Reshaping a nanobody against a bacterial bAvd-like protein

The starting design was a nanobody of 124 residues, modelled against the helices of a bacterial bAvd-like domain-containing protein.

The nanobody began with this sequence: QVQLQESGGGLVQAGGSLKLSCTASGLTGYILIAGWFRQIARKKREFVASIASSDNNTNYLDSVKGRFIISRDDAKNTLYLQMNSLKPEDTAVYYCAAVLLYYGSDDLTLSDYWGQGTQVTVSS

And this was its target: MNNDFTQNLPIVQRIYGFYKTFHSYLGKFPKSEKYTLGQTIESNTLKMLEEILLVGNSSIDPSLKKDKLILASSKLDLIKLLIRLSYDIKAIDQKGYIALEEMLQEIGKMLGGWIRSIKV

Modelled complex:
């Protein structure tokens, strides 16, 4: 059976990997931030993943695809900001911040390259 | 154990309509996206339509856009595909699919699930 939603999109595996890694750090969040800042990061990561899945396995209008990918890029920017905030308020340590930031930078390179490849 | 079951296929004349249903049972975790694929004889399975869980945003194969409408009813764990203005080239086995994010034994898991398919035949 063909797994067309997930296995033909390397960026999906990278976003999933980030979510999984972040979820492991979320267990260490102070209670006051876990159900606010932490949940916001997870929620926006899931929304970004959904946006990528919507466009990744379809022959859709290039302009619409580009718009949806730009929306995903906006969510990535927010997630980067919230991960930095998590470090600034000490919800994650420096090791966690560096690991998560490296994953987000890789996702950003892939997403940016994909957006640039779309000819409208 | 997650199972997806399609129904509503059949024989219809060109220009006609059908509504497919896909009922999920045994759901665990979070559905990220659900959709429909089809397999025309002797060809690879192709994407038809999808709907995202968080905002119901949709996407369609260009050749069905404006004719097919994907929707869902969360209370019934059911995904629908309304197929209007059917053409002979829409003849295929239609499969529903979903991507789930769930907690397995010790780890978070991302998995695809597929139904068994339902035949749609459009006669000229």
């Amino acid at each position: 059976m063909n797994n067309d939603f997930t296995q033909n999109l390397p960026i999906v595996q990278r976003i999933y990997g980030f979510y999984k890694t972040f979820h492991s750090y979320l267990g260490k969040f102070p209670k006051s931030e876990k159900y606010t800042l932490g949940q916001t990061i997870e929620s926006n990561t899931l929304k970004m993943l959904e946006e990528i899945l919507l466009v990744g396995n379809s022959s859709i209008d290039p302009s619409l695809k580009k718009d949806k990918l730009i929306l995903a890029s906006s969510k990535l920017d927010l997630i980067k900001l919230l991960i930095r905030l998590s470090y600034d308020i000490k919800a994650i340590d420096q090791k966690g911040y560096i690991a998560l930031e490296e994953m987000l930078q890789e996702i950003g390179k892939m997403l940016g390259g994909w957006i640039r490849s779309i000819k409208v | 154990q997650v199972q997806l079951q399609e129904s509503g296929g059949g024989l219809v004349q060109a220009g006609g309509s059908l509504k497919l249903s896909c009922t999920a049972s045994g759901l665990t975790g979070y559905i990220l996206i659900a959709g429909w694929f089809r397999q025309i004889a002797r060809k690879k399975r192709e994407f038809v339509a999808s709907i995202a869980s968080s905002d119901n945003n949709t996407n369609y194969l260009d050749s069905v856009k404006g004719r097919f409408i994907i929707s869902r009813d969360d209370a019934k764990n059911t995904l629908y595909l309304q197929m209007n203005s059917l053409k002979p080239e829409d003849t295929a086995v239609y499969y529903c699919a979903a991507v789930l994010l769930y907690y397995g034994s010790d780890d978070l898991t991302l998995s695809d699930y597929w139904g068994q398919g339902t035949q749609v035949t459009v006669s000229s």

Residues are numbered sequentially along each chain, not by an antibody scheme. Every structure and every change in binding here was computed, not measured.

Let's first walk across the interface. In the binder's CDR1, L32 and I33 lay against a leucine-rich stretch of target helix, spanning L46 to L54. The target's E50, in the middle of that stretch, accepted hydrogen bonds from the binder's Y30 and S54. CDR3 covered the target's Y16, Y19, K20 and H23. Near the target's N terminus, F5 rested among the binder's I33, F37, S50, A97 and V99. From here a script chose mutations, and each step was compared with the running best.

We began with S53I, L101F and D112S. When these were introduced into the starting design, predicted binding declined. The binder's F101 kept leucine's contacts with the target's Y16 and Y19 and reached L46, while S112 gave up most of the packing against the target's T6. Position 53 stayed peripheral. The binder's Y30 and Y103 also lost their hydrogen bonds, so the damage was scattered and no single mutation could be blamed.

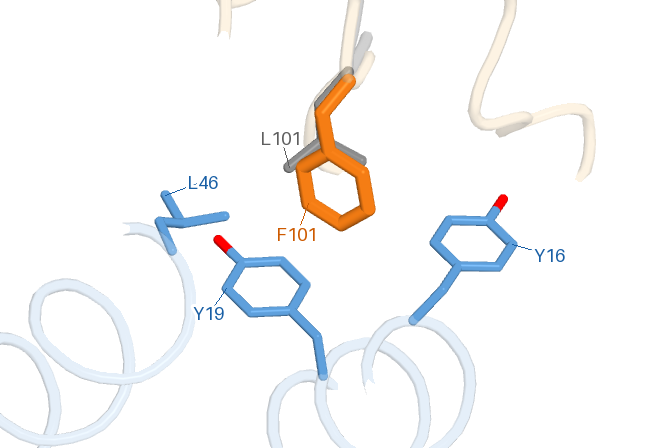
L101F beside the target's Y16, Y19 and L46, with the old side chain gray, the new one orange and target residues blue. Only one of the repeated predictions is pictured each time, with dashes for its possible hydrogen bonds; the description keeps to bonds found in a majority of the models.

For the variant with Y30F and L32F, predicted affinity fell sharply. Y30 had offered its hydroxyl to the target's E50, and L32 had nestled among the target's L46, L49, E50 and L53. The variant could not be placed reliably, so we can only suspect that a rigid ring fitted the leucine's niche poorly.

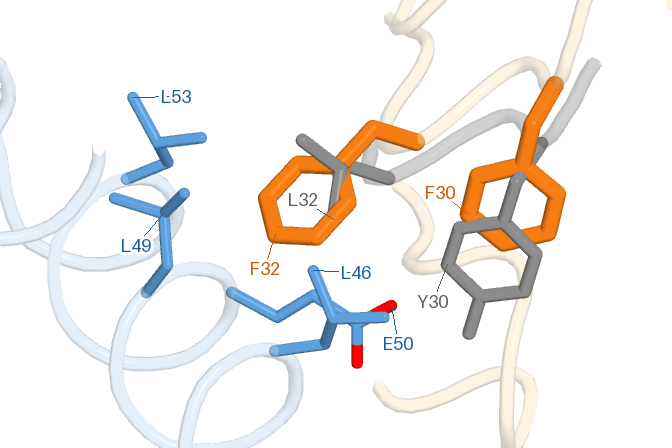
Y30F and L32F with the target's L46, L49, E50 and L53.

The binder with L32W and Y103E was predicted to underperform the running best by a wide margin. Tryptophan brought a much larger side chain to that same niche, and glutamate replaced the tyrosine that had hydrogen-bonded to the target's H23. No dependable complex emerged, and either change could have been responsible.

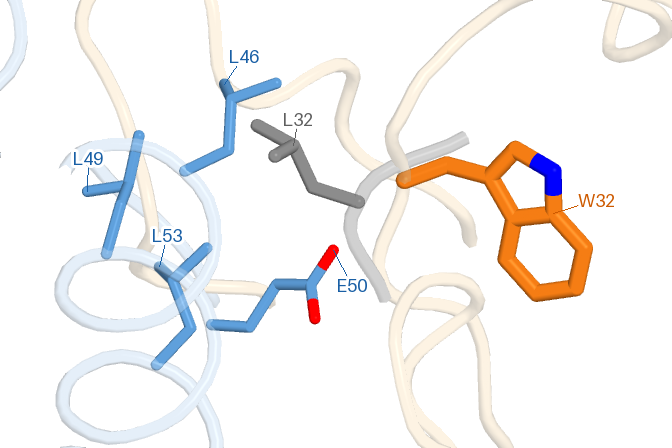
L32W overlaid on the earlier pose, near the target's L46, L49, E50 and L53.

Modeling suggested that, upon I33P and I51V, the binder lost much of its affinity. I33 had bridged the target's F5, L53 and L54, whereas I51 had made no lasting contact. Proline restricts the backbone and removes its amide hydrogen, which may have distorted CDR1, though the structure was too uncertain to tell.

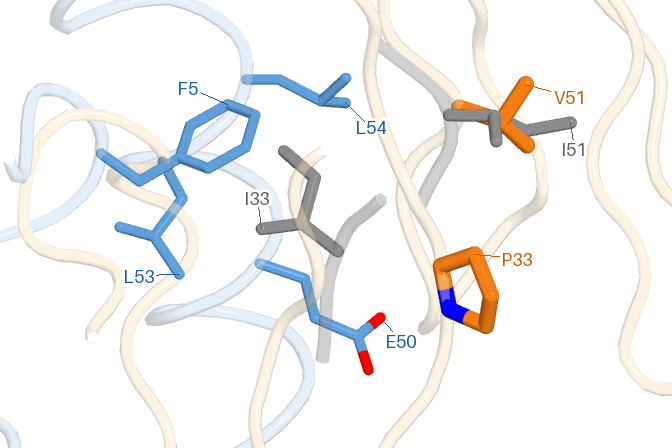
I33P and I51V overlaid on the earlier pose, with the target's F5, E50, L53 and L54.

The variant with Y30R and D112Q was predicted to bind the target better. R30 still lay against the target's L46, although tyrosine's hydrogen bond to E50 was gone. Where D112 had touched the target's T6, the longer, neutral Q112 met D4 and F5 and hydrogen-bonded to the F5 backbone. Removing a negative charge near the target's D4 plausibly helped, but neither mutation was tested alone. Both were carried forward.

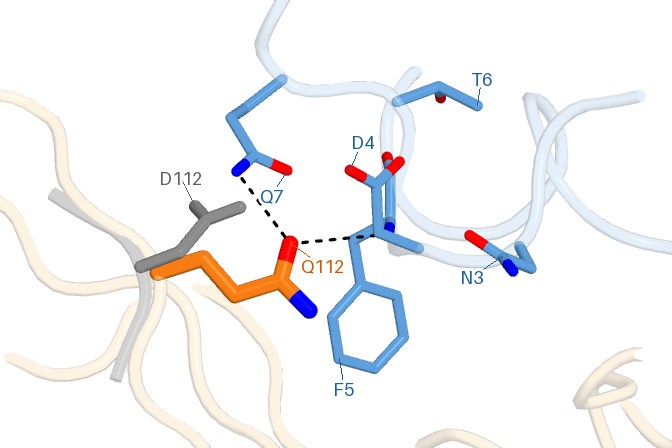
D112Q alongside the target's N3, D4, F5, T6 and Q7.

When L108I was introduced into the running best, computed binding improved. Isoleucine kept the backbone hydrogen bond to the target's Y16 and the packing against Y19 and H23, though not K20. Nearby, the binder's Y103 gained a hydrogen bond to the target's Y19, while its T109 lost one to Y16. Branching closer to the backbone may have settled CDR3 more favorably. I108 joined the running best.

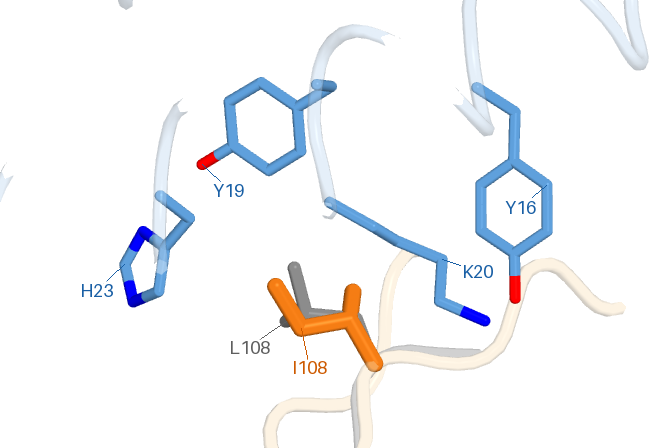
L108I among the target's Y16, Y19, K20 and H23.

For the variant with G35K, S54W and Y103M, modelled affinity dropped steeply. S54 had held the target's E50 through both backbone and side chain, and Y103 had bonded to the target's Y19. The mutations removed both hydroxyls and put a long, charged residue near the target's F5. Without a trustworthy pose, we cannot say which mattered most.

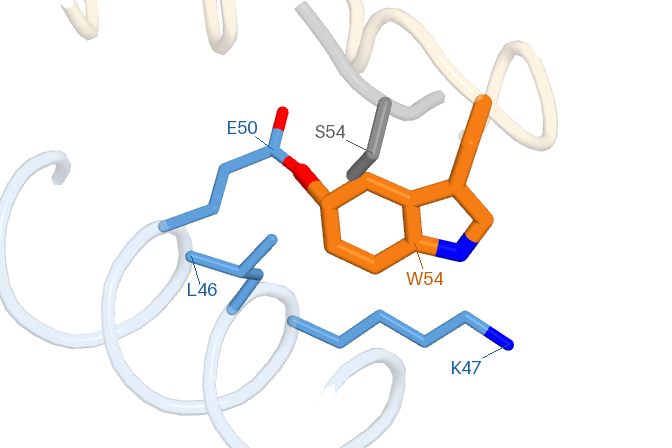
S54W with the target's L46, K47 and E50.

The binder with N57S roughly matched the running best in predicted binding. Its asparagine had leaned on the target's L54, which the shorter serine only grazed, while its Q112 picked up contact with the target's D4. Close packing at binder position 57 thus seemed dispensable. The mutation was not kept.

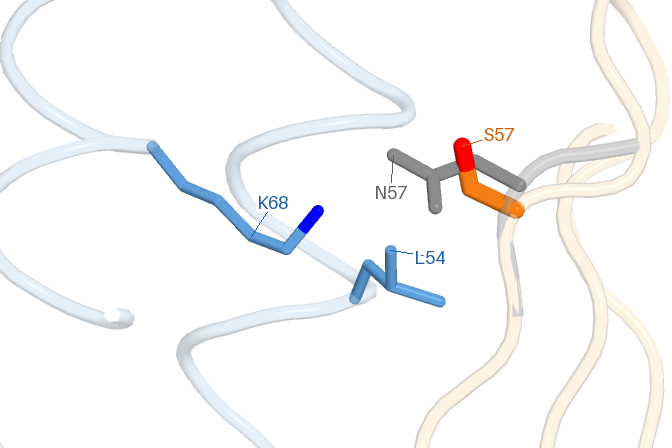
The binder's N57S near the target's L54 and K68.

Modeling suggested that, upon A97H, the binder lost a great deal of affinity. Alanine had sat against the target's F5, but histidine found no stable contact, and the whole nanobody shifted. Its R30, L32 and I33 let go of the target's L46, L53 and F5, respectively, while framework residue F47 met the target's L54 and I60. The likely reading is that histidine crowded the space F5 needed.

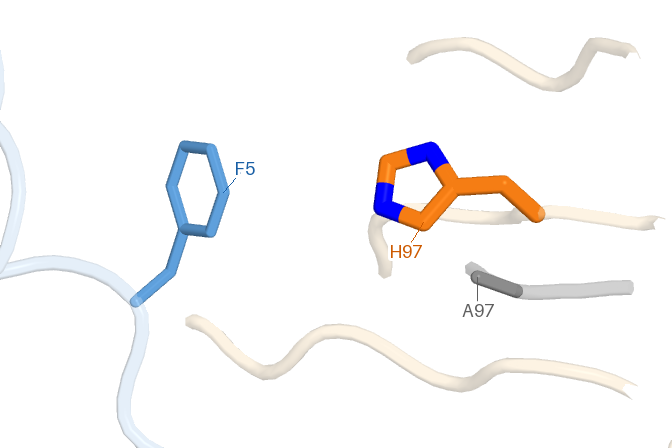
A97H and the target's F5.

The variant with L32Y and S54N was expected to bind far worse. L32 had rested on the target's L49, E50 and L53, with S54 hydrogen-bonding to that same E50. The new arrangement was uncertain, but a bulkier, more polar ring and a longer hydrogen-bonding side chain may each have fitted poorly so close to the helix.

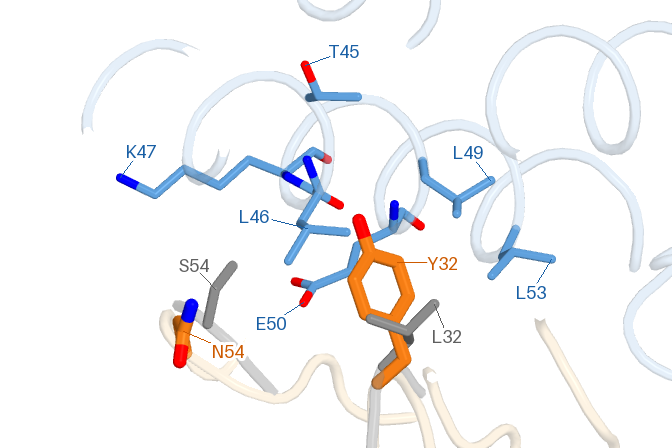
L32Y and S54N overlaid on the earlier pose, with the target's L46, K47, L49, E50 and L53.

When L32F and L101Y went into the running best, predicted binding declined severely. Both leucines had supplied aliphatic packing, L32 around the target's L49 and L53, and L101 against its Y16 and Y19. Aromatic rings are larger and flatter, so shape may have been the difficulty, although no reliable structure was available to show it.

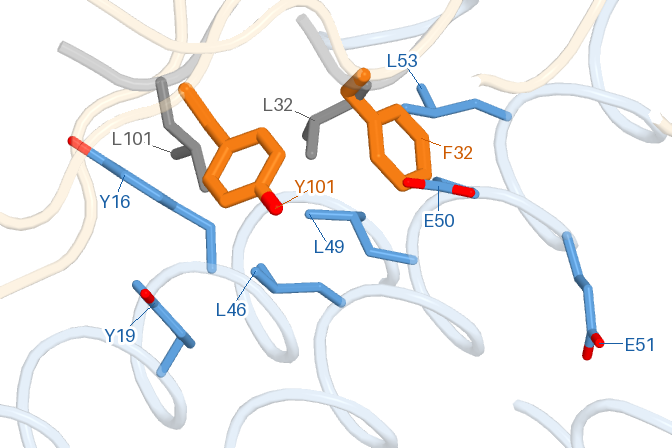
L32F and L101Y overlaid on the earlier pose, with the target's Y16, Y19, L46, L49, E50 and L53.

For the A52R variant, computed affinity fell a long way. Alanine had only brushed the target's E50 and L54. You might expect arginine to pair with that glutamate, yet the binder no longer found a convincing position. A light contact need not mean spare room, and this site probably called for a small residue.

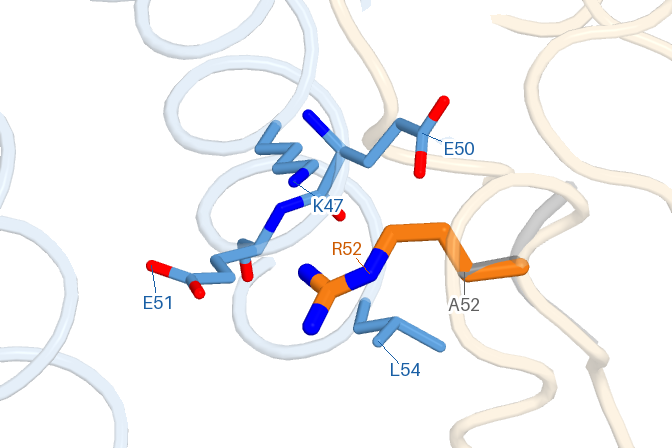
A52R overlaid on the earlier pose, near the target's K47, E50, E51 and L54.

The binder with L101F alone fell far short of the running best in the predictions. As in the first step, phenylalanine retained the target's Y16 and Y19 and added L46. This time the binder's Y103 lost its hydrogen bond to Y19. The ring may have disturbed the seating of CDR3, but the contacts do not fully explain so large a loss.

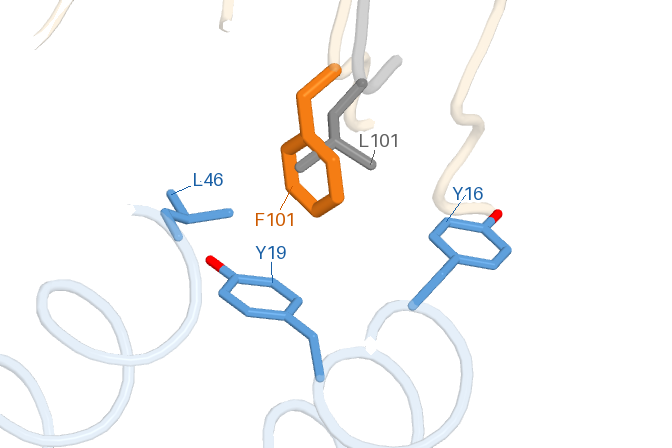
L101F with the target's Y16, Y19 and L46.

Modeling suggested that I33K, S54N and D107K together cost the binder much of its affinity. I33 had faced the target's hydrophobic F5, L53 and L54, an awkward home for a charge. D107 had formed a salt bridge with the target's K20, which lysine would tend to repel, and S54 had bonded to the target's E50. With the pose unresolved, all of them remained suspects.

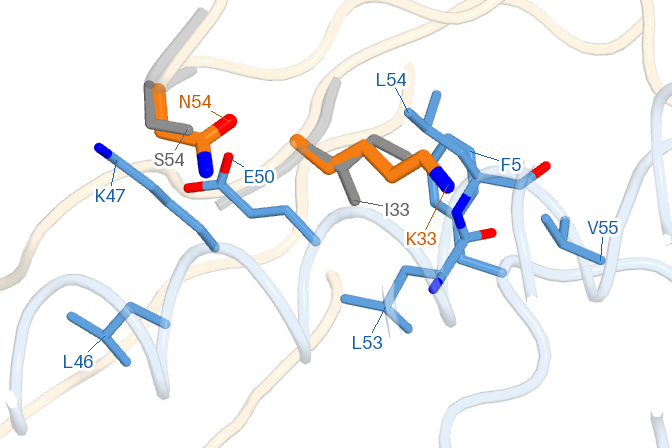
I33K and S54N overlaid on the earlier pose, with the target's F5, K47, E50, L53 and L54.

The variant with L101T and Y103F was predicted to bind much worse. Threonine offered less hydrophobic surface where leucine had met the target's Y16 and Y19, and phenylalanine lacked the hydroxyl that had bonded to Y19. Both could have loosened the same patch, though the complex could not be modelled with confidence.

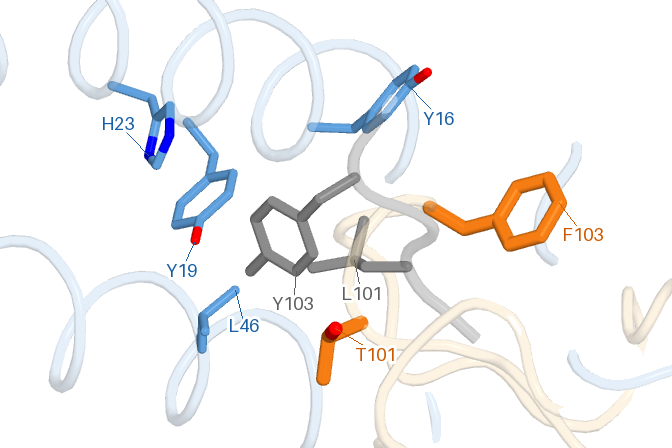
L101T and Y103F overlaid on the earlier pose, with the target's Y16, Y19, H23 and L46.

When D55R, A97I and A98L were introduced into the running best, predicted binding declined sharply. R55 removed a like-charge pairing with the target's E50 but found no partner. I97 still met the target's F5, while L98 made no steady contact. The binder's L32 lost its packing on the target's E50 and L53, and S54 lost its backbone hydrogen bond to E50. Added bulk near F5 may have eased the binder away from the helix.

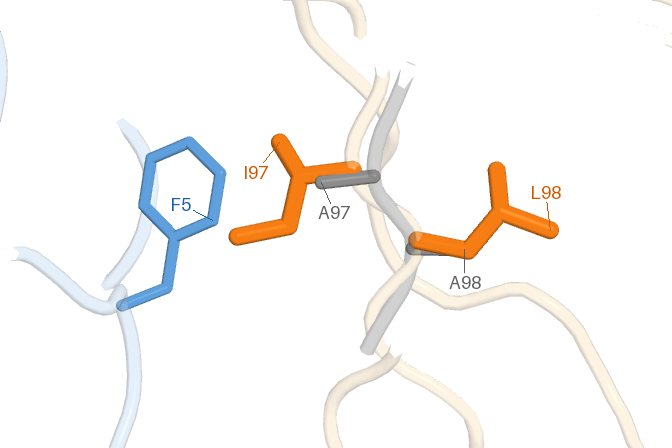
A97I and A98L with the target's F5.

For the variant with I33V, S53A and N59S, predicted affinity improved. V33 kept the target's F5 and L53 and traded L54 for E50, which A53, like the serine before it, only skimmed. The binder's S59 preserved the hydrogen bond to the target's L54 backbone, and the backbone of neighboring T58 gained one to the target's K68. Smaller side chains may have let the surfaces settle together, though none of the mutations was tested alone. They were carried forward as a group.

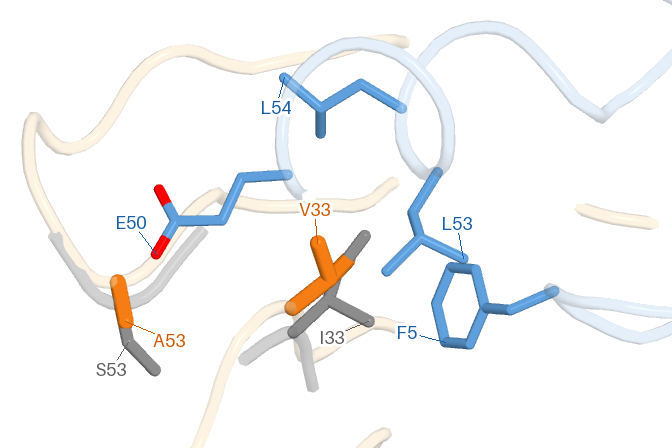
I33V and S53A with the target's F5, E50, L53 and L54.

The binder with I108M was predicted to underperform this new running best. Methionine kept the backbone hydrogen bond to the target's Y16 and the contacts with Y19, K20 and H23, and added packing on Y16. Elsewhere, the binder's L32 lost touch with the target's E50. The contacts explain little, but methionine, like leucine, lacks isoleucine's branch next to the backbone. I108 stayed.

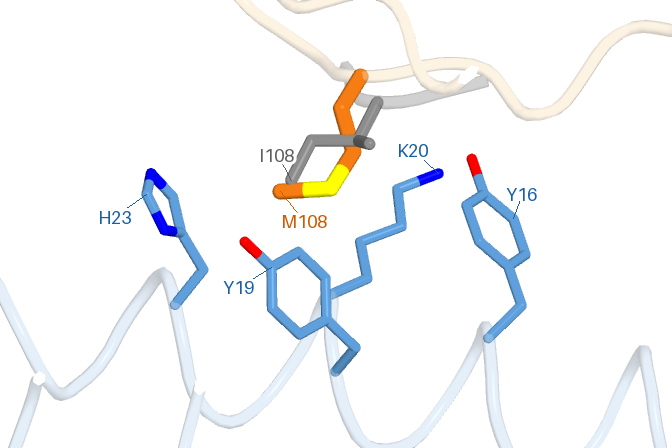
I108M among the target's Y16, Y19, K20 and H23.

The best design overall carried Y30R, I33V, S53A, N59S, L108I and D112Q. Its interface was confidently modelled, and it was predicted to bind far better than the start.

Here is its sequence: QVQLQESGGGLVQAGGSLKLSCTASGLTGRILVAGWFRQIARKKREFVASIAASDNNTSYLDSVKGRFIISRDDAKNTLYLQMNSLKPEDTAVYYCAAVLLYYGSDDITLSQYWGQGTQVTVSS

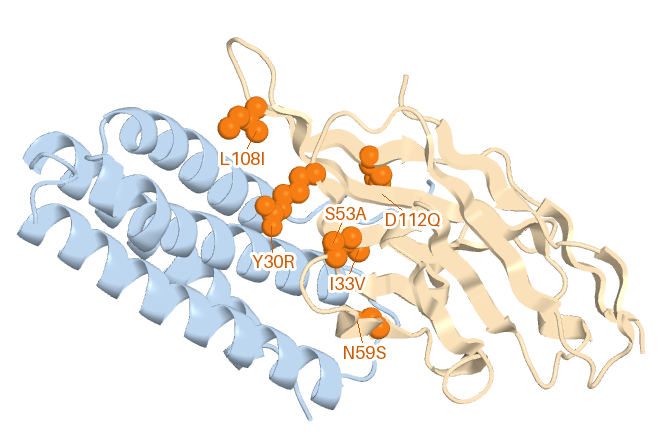
The final complex, with the target pale blue, the binder pale orange and side chains that differ from the start as orange spheres.

So what did this target want? Along its leucine-rich helix, the predictions favored aliphatic binder residues, leucine at 32 and valine at 33, with a small alanine at 52 and serine at 54 to hydrogen-bond to the target's E50. Around the target's F5, they favored alanine at binder position 97, and the best design had glutamine at 112 reaching the F5 backbone. Over the target's Y16 and Y19, they favored the binder's L101, Y103 and I108, with D107 paired to the target's K20. The clearest things to avoid were large side chains at 52 and 97, phenylalanine at 101 and methionine at 108. Rings at 32 and proline or lysine at 33 also fared poorly, though only ever in combination with other mutations.